Interviewer: What is the target?

Designer: A tail assembly chaperone from Mycolicibacter, possibly just one domain of it. The site combines helices with neighbouring loops, and mixes hydrophobic side chains with many charged ones, mostly acidic.

Interviewer: The target sequence is: MSDDVTVDRPEFGNYPAGTEVFSAKFDAEDFLDPEFNDGREYPDGAIISIKRGKPIPQAWIIRHAGMDYDLRLKLYLKIFADDDALMAIFDLNDEAYKEFFDAWDEDGGVTPGKSPRSTKPSKRKKRR

And the starting design, a 78-residue minibinder, is: MSAEARELVRRAVAFGRRLGEQRRRGEFIMIYHFLNFYLVLERLENRYGVPVEDILAGVDPDDPAADELREYIRRTRR

This is the structural model for those sequences.
């Protein structure tokens, strides 16, 4: 296949057949400038996939309660995301990052009681 | 160490330097920018066999990258 002119949407996250996944599409502008991401570049239409989220077991929360929050977050997300998906998620700019996790939480990755339910943030999103 | 690994180390050090410069200036840095740097370092250790301690040893102790590498080691070695 010819490389430079072909733009298939790169897909980040590869999981066994039958795995329930959540996917979201982003354009290049949704990612950090390359200087913040070790020079990685993302095309328009990049698809990031992560396994469908599940409530966090209490035992897991207790076991990791002493860990710094950001390291615990990384460890937690590794349960659901392969390394390439996780790097792409962490390369999203602030706005896209929040959108990704809001949508993932709404899809089924409910984390009960993690944040106050101000309202279901789930008013149907209308992006322009 | 292979030429590929040396290049990846140089890129990782440059990445850590930018983050360290931002921290020294007191600039706000989103938490996941550091996590992405940590993923880069983990890949160097796990896929390329380059211990982060060796990367740190090759960096000027006063370099902002050295701050970030020391912090990684401090936080991730039990």
């Amino acid at each position: 296949m010819s490389d430079d002119v072909t733009v298939d949407r790169p897909e980040f996250g590869n999981y066994p057949a039958g795995t329930e996944v959540f996917s979201a599409k982003f354009d290049a502008e949704d990612f950090l400038d390359p200087e913040f991401n070790d020079g990685r570049e993302y095309p328009d239409g990049a698809i990031i996939s992560i396994k469908r989220g599940k409530p966090i077991p209490q035992a897991w929360i207790i076991r990791h309660a002493g860990m710094d929050y950001d390291l615990r977050l990384k460890l937690y997300l590794k349960i659901f995301a392969d390394d390439d998906a996780l790097m792409a998620i962490f390369d999203l700019n602030d706005e896209a990052y929040k959108e990704f996790f809001d949508a993932w939480d709404e899809d089924g990755g409910v984390t009960p009681g993690k944040s106050p339910r101000s309202t279901k943030p789930s008013k149907r999103k209308k992006r322009r | 160490m292979s030429a590929e690994a040396r290049e990846l180390v140089r890129r990782a050090v440059a990445f850590g330097r930018r983050l360290g410069e931002q921290r020294r200036r007191g600039e706000f840095i989103m938490i996941y920018h550091f996590l992405n740097f940590y993923l880069v370092l983990e890949r160097l250790e796990n896929r390329y066999g380059v211990p982060v301690e060796d990367i740190l040893a090759g960096v000027d102790p006063d370099d902002p990258a050295a701050d970030e590498l020391r912090e990684y080691i401090r936080r991730t070695r039990r």

How are its mutants judged?

Designer: Each is compared with the working design, the best one so far. All structures and binding outcomes here are computed, not measured.

Interviewer: In helix 2, binder Arg43 forms a salt bridge with target Asp84 and rests against target Met87. Does p.Arg43Tyr bring stronger predicted binding?

Designer: No, predicted binding weakens greatly, and no reliable pose emerges. Tyrosine has no positive charge to offer the aspartate, which may be why.

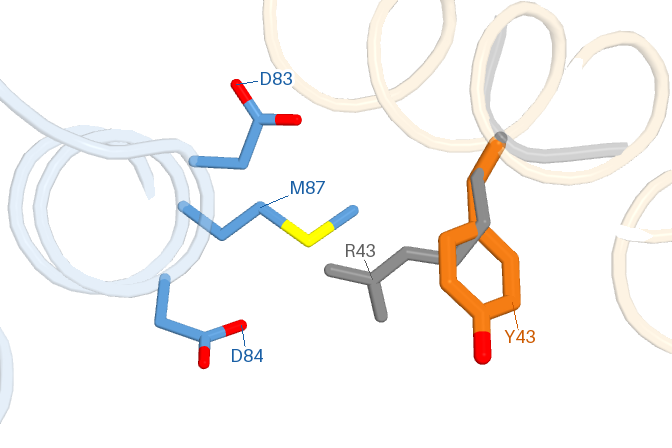
Binder p.Arg43Tyr overlaid on the earlier pose, with the old side chain gray, the new one orange, and target Asp83, Asp84 and Met87 blue. Only one of the repeated predictions is pictured each time, with dashes for its possible hydrogen bonds; the text counts only contacts that most of the models share.

Interviewer: Binder Glu42 pairs with target Lys74 and Lys78. Binder Arg75, in helix 4, pairs with target Asp68 and Asp70 and touches Leu71. Weaker or stronger with p.Glu42Trp/p.Arg75Gln?

Designer: Much weaker in the prediction, with the binder's placement uncertain. Both substitutions remove a charge that complements the target, so either could be responsible.

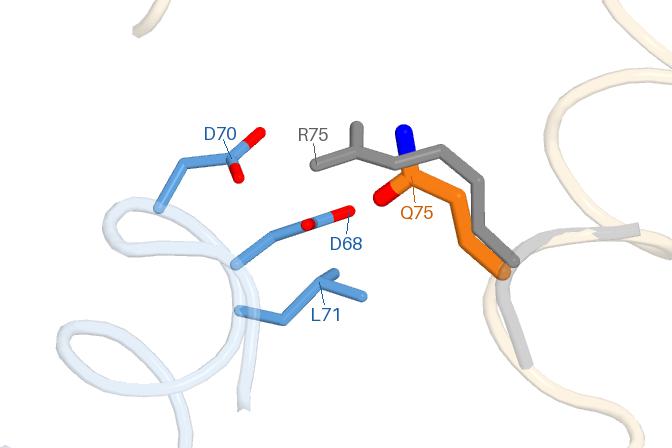
Binder p.Arg75Gln overlaid on the earlier pose, near target Asp68, Asp70 and Leu71.

Interviewer: Binder Leu35, in helix 2, lies against target Asp70, Lys74 and Phe90. Is p.Leu35Lys worth it?

Designer: Probably not; binding is predicted to fall steeply, and the pose is unresolved. Despite the nearby aspartate, a positive charge beside the target's lysine and phenyl ring likely fits poorly.

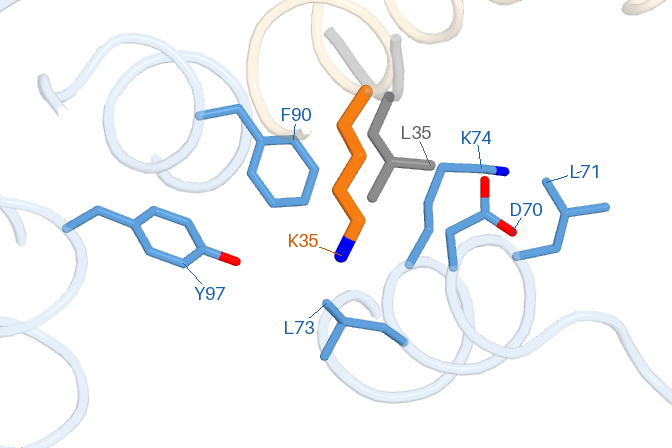
Binder p.Leu35Lys overlaid on the earlier pose, near target Asp70, Lys74 and Phe90.

Interviewer: Binder Phe15, in helix 1, covers target loop residues Asn37 and Asp38, while binder Glu42 has its lysine partners. With p.Phe15His/p.Glu42Trp, would the binder hold on more firmly?

Designer: No, far less firmly, the model suggests, and it finds no dependable arrangement. A smaller, more polar ring could weaken the loop packing, but the missing glutamate might be explanation enough.

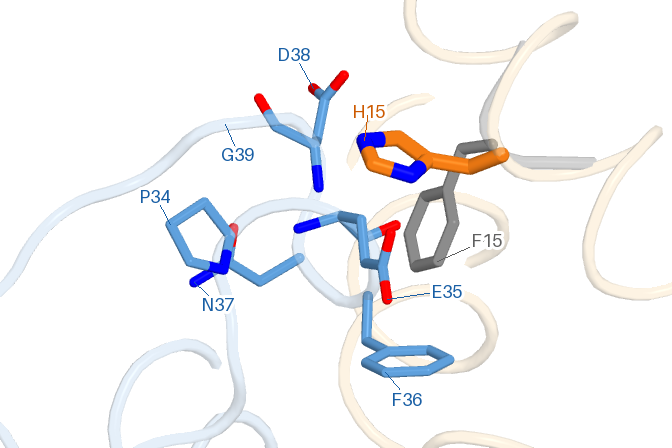
Binder p.Phe15His overlaid on the earlier pose, near target Phe36, Asn37 and Asp38.

Interviewer: Binder Arg18, also in helix 1, hydrogen-bonds to the backbone of target Glu35. Does p.Arg18Met give better affinity than the working design has?

Designer: No, much poorer predicted affinity, without a trustworthy pose. Methionine's side chain cannot donate that bond, and it probably also forfeits attraction to this acidic loop.

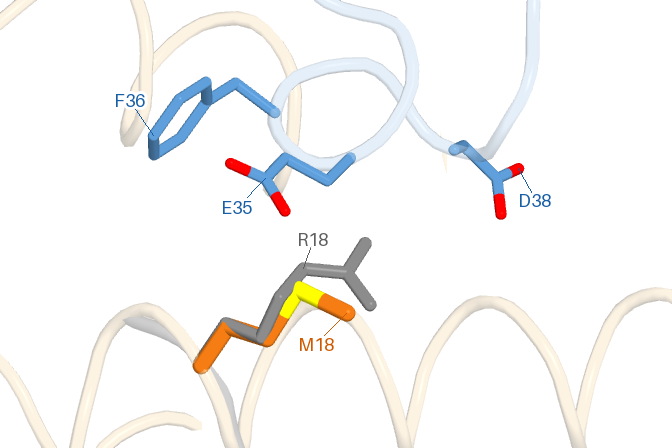
Binder p.Arg18Met overlaid on the earlier pose, near target Glu35, Phe36 and Asp38.

Interviewer: Back to binder Arg43, beside target Asp84 and Met87. Does p.Arg43His improve or worsen binding?

Designer: It worsens predicted binding sharply and leaves the docking in doubt. Histidine is shorter and mostly uncharged, so, like tyrosine, it presumably cannot replace the salt bridge.

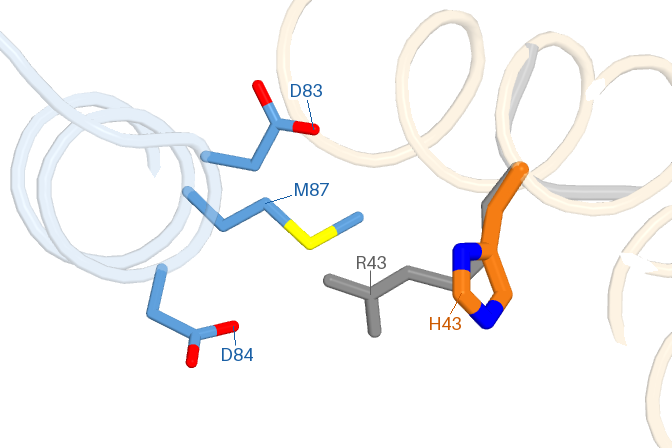
Binder p.Arg43His overlaid on the earlier pose, near target Asp83, Asp84 and Met87.

Interviewer: Binder Met30, in the loop before helix 2, touches target Asp94. Does p.Met30His bring stronger binding?

Designer: No; predicted binding roughly matches the working design, so methionine stays. Histidine keeps the contact and adds a hydrogen bond to that aspartate, perhaps gaining little because water competes for both partners.

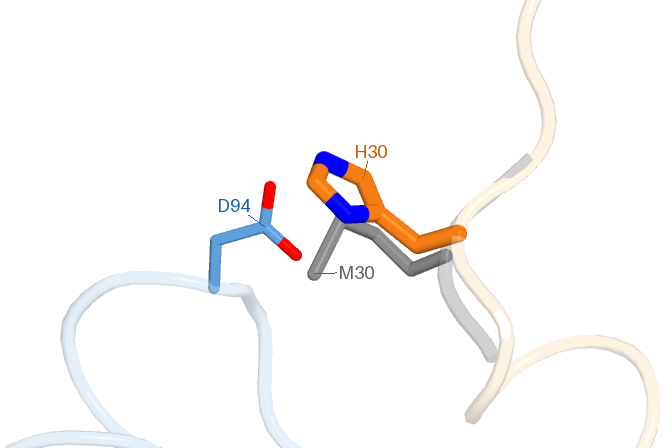
Binder p.Met30His beside target Asp94.

Interviewer: Take binder Phe15 again, on target Asn37 and Asp38, and binder Glu42, at target Lys74 and Lys78. Weaker or stronger with p.Phe15His/p.Glu42Tyr?

Designer: Far weaker, as modelled, with no convincing pose. Tyrosine lacks the negative charge just as tryptophan does, though the accompanying histidine prevents blaming position 42 alone.

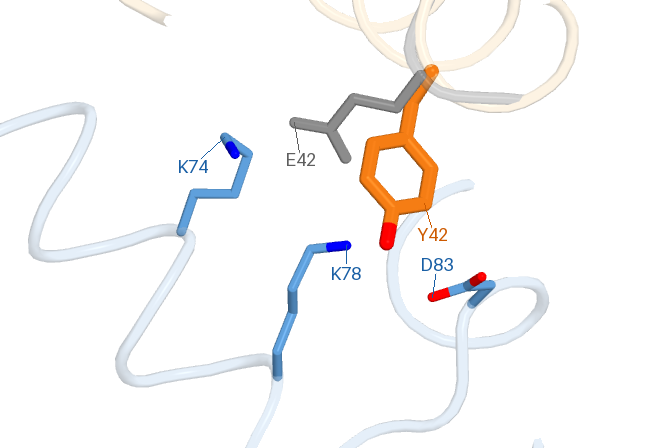
Binder p.Glu42Tyr overlaid on the earlier pose, near target Lys74, Lys78 and Asp83.

Interviewer: Binder Leu39, in helix 2, nestles among target Lys74, Leu86, Met87 and Phe90. Is p.Leu39Glu worth making?

Designer: Probably not; a large loss of binding is expected, and the complex is poorly defined. Burying a carboxylate in this mostly hydrophobic patch likely costs more than the lysine could repay.

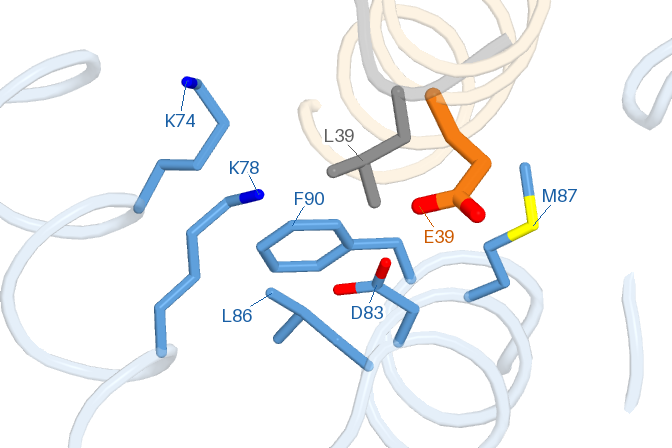
Binder p.Leu39Glu overlaid on the earlier pose, near target Lys74, Leu86, Met87 and Phe90.

Interviewer: With p.Leu39Asn replacing that leucine in the same patch, would the binder grip more firmly?

Designer: No, much less firmly in the prediction, again without a settled pose. Asparagine is neutral, so the shared problem seems to be polarity where hydrophobic packing is needed.

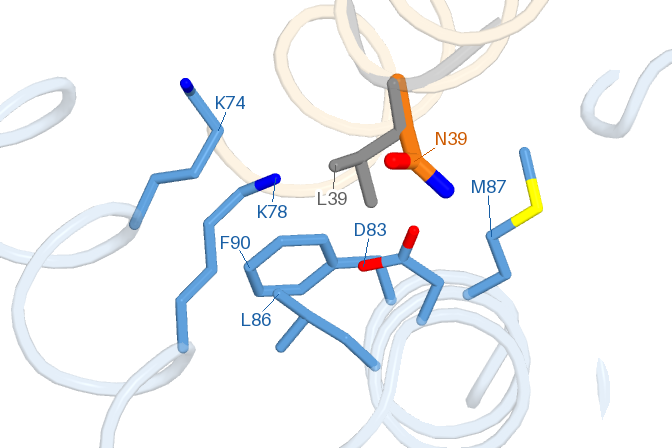
Binder p.Leu39Asn overlaid on the earlier pose, near target Lys74, Leu86, Met87 and Phe90.

Interviewer: Binder Gln22, in helix 1, only grazes target Phe36. Binder Tyr32, in helix 2, contacts target Phe90, Asp94 and Tyr97, hydrogen-bonding to the aspartate's side chain and backbone. Does p.Gln22Arg/p.Tyr32Lys give better affinity?

Designer: Yes, better predicted affinity, and this becomes the working design. Arg22 rests on target Phe36. Lys32 still lies against target Phe90 and Tyr97, hydrogen-bonds to the backbones of Phe90 and Leu92, and pairs with Asp94. Binder Ile31 and Val40 also pick up target Tyr69 and Asp38, respectively. Long, positive side chains plausibly suit an acidic surface with aromatic rings, but the credit cannot be divided.

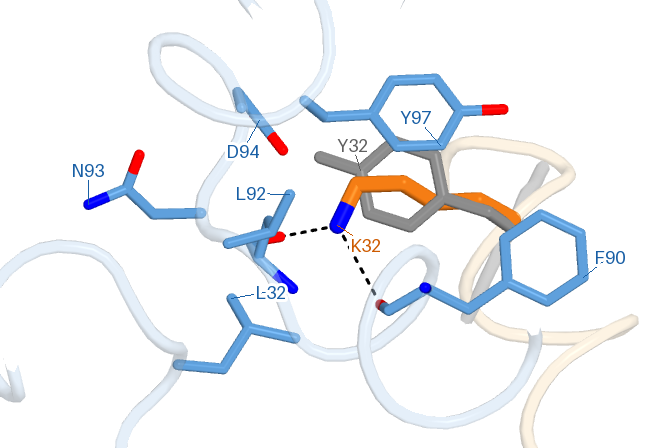
Binder p.Tyr32Lys near target Phe90, Leu92, Asp94 and Tyr97.

Interviewer: Binder Phe15 now covers target Phe36, Asn37 and Asp38, and binder Arg75 still meets target Asp68, Asp70 and Leu71. Does p.Phe15Tyr/p.Arg75Tyr improve or worsen binding?

Designer: It greatly worsens predicted binding. Tyr15 loses target Phe36, while Tyr75 touches target Asp68 and Leu71 but makes no salt bridges. Binder Asn36 also loses its hydrogen bond to target Arg40. The missing charge is a plausible cause, though either substitution could contribute.

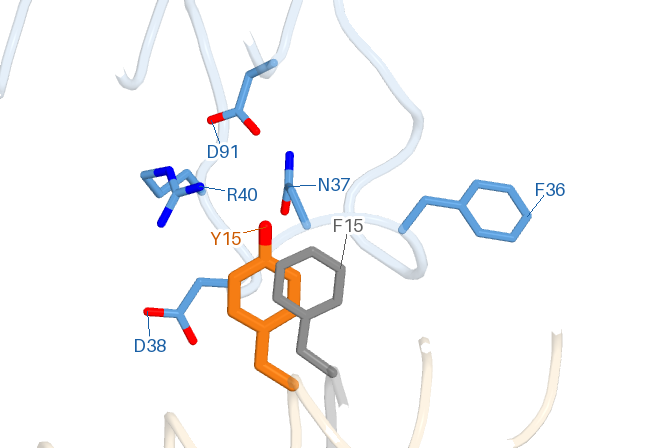
Binder p.Phe15Tyr near target Phe36, Asn37 and Asp38.

Interviewer: Binder His33, in helix 2, leans on target Leu32. Does p.His33Gln bring stronger binding?

Designer: Yes, stronger binding is predicted, and the substitution joins the working design. Gln33 leans on the same leucine, so the contacts don't explain the gain.

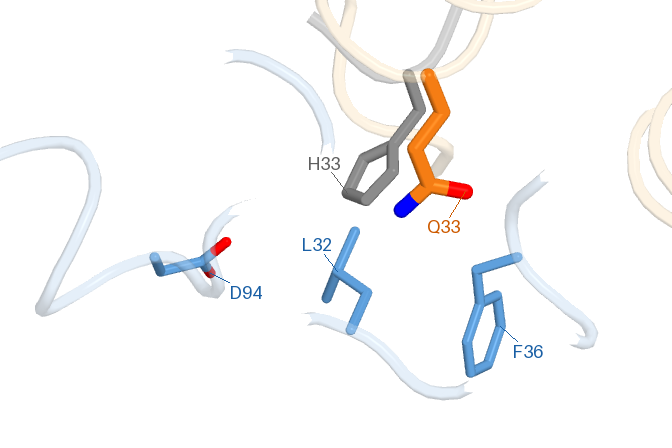
Binder p.His33Gln near target Leu32, Phe36 and Asp94.

Interviewer: Binder Ala5, in helix 1, has no steady target contact. Binder Asn36, in helix 2, hydrogen-bonds to target Arg40 and Asp91 and touches Phe90. Weaker or stronger with p.Ala5Val/p.Asn36Arg?

Designer: Weaker, by prediction. Val5 makes no steady contact either. Arg36 gains salt bridges to target Asp38 and Asp91, but it and binder Arg43 sit close to target Arg40. Repulsion there may outweigh the new pairings.

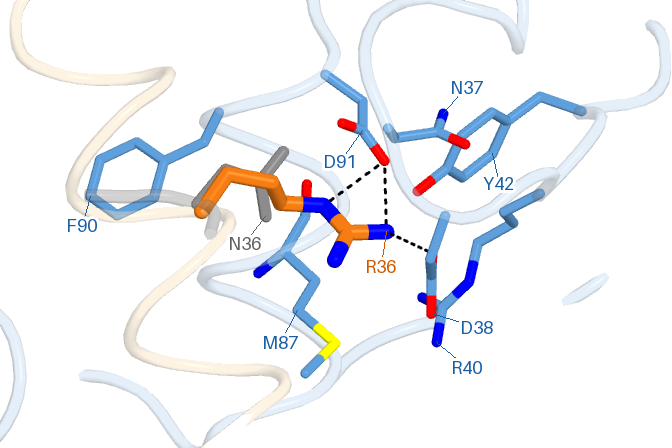
Binder p.Asn36Arg near target Asp38, Arg40, Phe90 and Asp91.

Interviewer: Is p.Asn36Arg worth it alone, replacing those hydrogen bonds to target Arg40 and Asp91?

Designer: Probably not; predicted binding falls without the valine too. The same salt bridges and crowding of positive charges appear. In both mutants, binder Tyr38 loses target Leu71, binder Leu39 loses target Lys74, and binder Arg75 loses target Asp70, suggesting that the bulky arginine unsettles the wider interface.

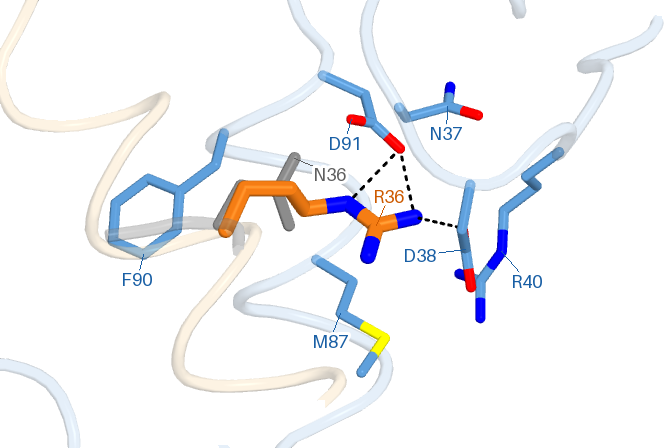
Binder p.Asn36Arg as a single substitution, near target Asp38, Arg40, Met87 and Asp91.

Interviewer: Binder Ile31, early in helix 2, sits against target Asp70. With p.Ile31Phe, would the binder hold on more firmly?

Designer: No, less firmly, according to the model. The ring additionally reaches target Leu73, but binder Phe15, Arg18 and Asn36 lose contacts with target Phe36, Glu35 and Arg40, respectively. Its bulk may nudge the binder away from that loop.

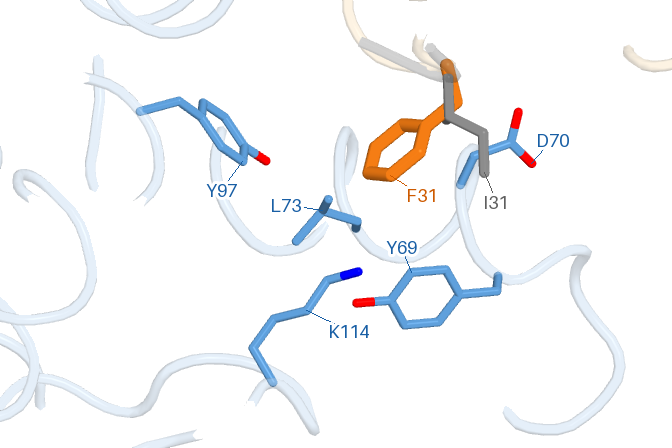
Binder p.Ile31Phe near target Tyr69, Asp70, Leu73 and Tyr97.

Interviewer: Besides Ile31 on target Asp70, helix 2 places Tyr38 on target Leu71. Does p.Ile31Phe/p.Tyr38Phe give better affinity?

Designer: No, far poorer predicted affinity. Phe31 spreads onto target Leu73 and Tyr97, and Phe38 keeps target Leu71. Binder Lys32 gains a salt bridge to target Asp94 but loses its bond to the Phe90 backbone, and the target's Phe36 and Arg40 again lose contacts. The drop exceeds that with Phe31 alone, hinting that the tyrosine hydroxyl matters here, though no contact shows how.

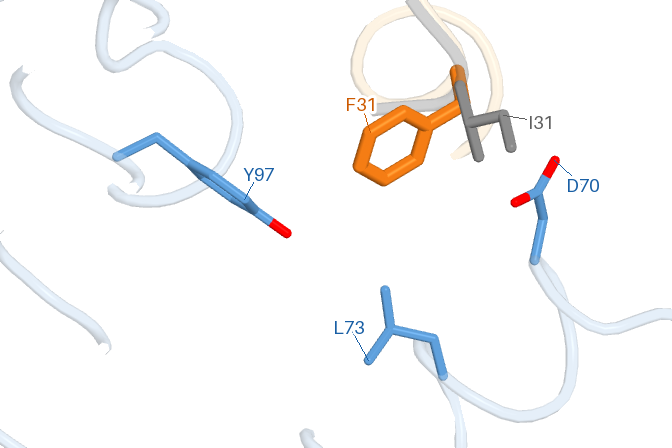
Binder p.Ile31Phe in the double mutant, near target Asp70, Leu73 and Tyr97.

Interviewer: Binder Arg22 rests on target Phe36. Does p.Arg22Phe improve or worsen binding?

Designer: It worsens predicted binding. Phe22 touches the same ring, but binder Phe15 no longer does, and binder Arg18 and Asn36 lose hydrogen bonds to target Glu35 and Arg40. New contacts, including a salt bridge from binder Arg11 to target Asp38, apparently don't compensate. Flexible, positive arginine may suit this acidic loop better.

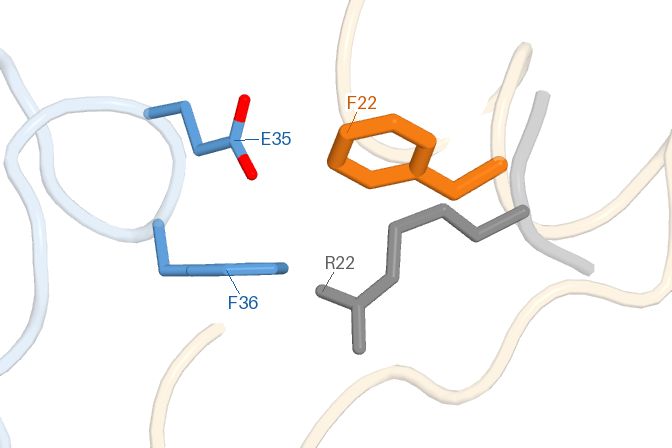
Binder p.Arg22Phe near target Glu35 and Phe36.

Interviewer: Binder Ile31 touches target Asp70, and binder Asn36 meets target Arg40, Phe90 and Asp91. Does p.Ile31Phe/p.Asn36Arg bring stronger binding?

Designer: No, predicted binding weakens greatly, more than with either alone. Phe31 touches only target Asp70, and Arg36 again pairs with target Asp38 and Asp91 while crowding Arg40. Binder Arg75 loses target Asp70 and Leu71. The two penalties seem to compound.

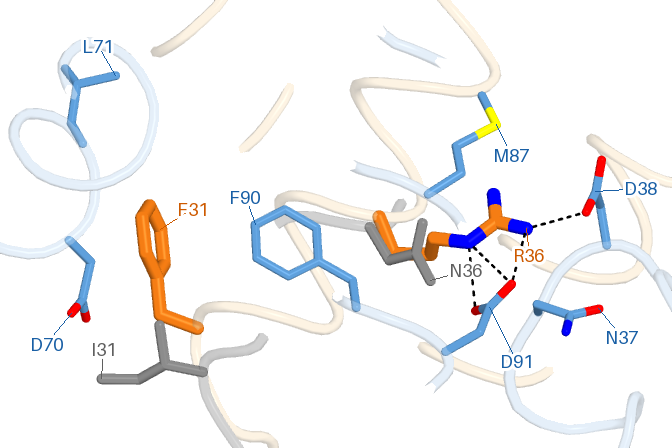
Binder p.Ile31Phe/p.Asn36Arg near target Asp38, Asp70, Phe90 and Asp91.

Interviewer: Which design comes out best overall?

Designer: The one carrying p.Gln22Arg/p.Tyr32Lys/p.His33Gln, with a confidently modelled interface and far better predicted binding than the start. Its sequence is: MSAEARELVRRAVAFGRRLGERRRRGEFIMIKQFLNFYLVLERLENRYGVPVEDILAGVDPDDPAADELREYIRRTRR

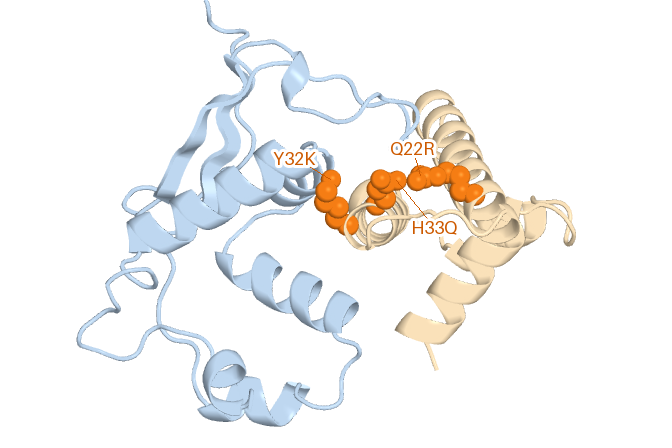
The whole final complex, with the target pale blue, the binder pale orange, and side chains that differ from the start as orange spheres.

Interviewer: So what does this target want from a binder?

Designer: The predictions favor a hydrophobic centre on helix 2, with binder Leu35 and Leu39 against target Phe90 and its neighbours. Around it they favor matched charges: binder Arg43 for target Asp84 and, on evidence from double mutants only, binder Glu42 for target Lys74 and Lys78, and binder Arg75 for target Asp68 and Asp70.

Along the target's acidic loop, they favor binder Arg18 and Arg22, probably with Phe15. Binder Lys32 appears useful for bonding to the target's backbone, although it arrives together with Arg22 and its salt bridge to target Asp94 is absent from the final model. Glutamine is preferred to histidine at binder position 33, while position 30 accepts methionine or histidine.

They argue against polar side chains at binder positions 35 and 39, removing the matched charges, enlarging binder Ile31 to phenylalanine, and replacing the small, neutral Asn36 with an arginine beside target Arg40. Extra local contacts tend not to raise predicted binding when they come at the expense of contacts elsewhere.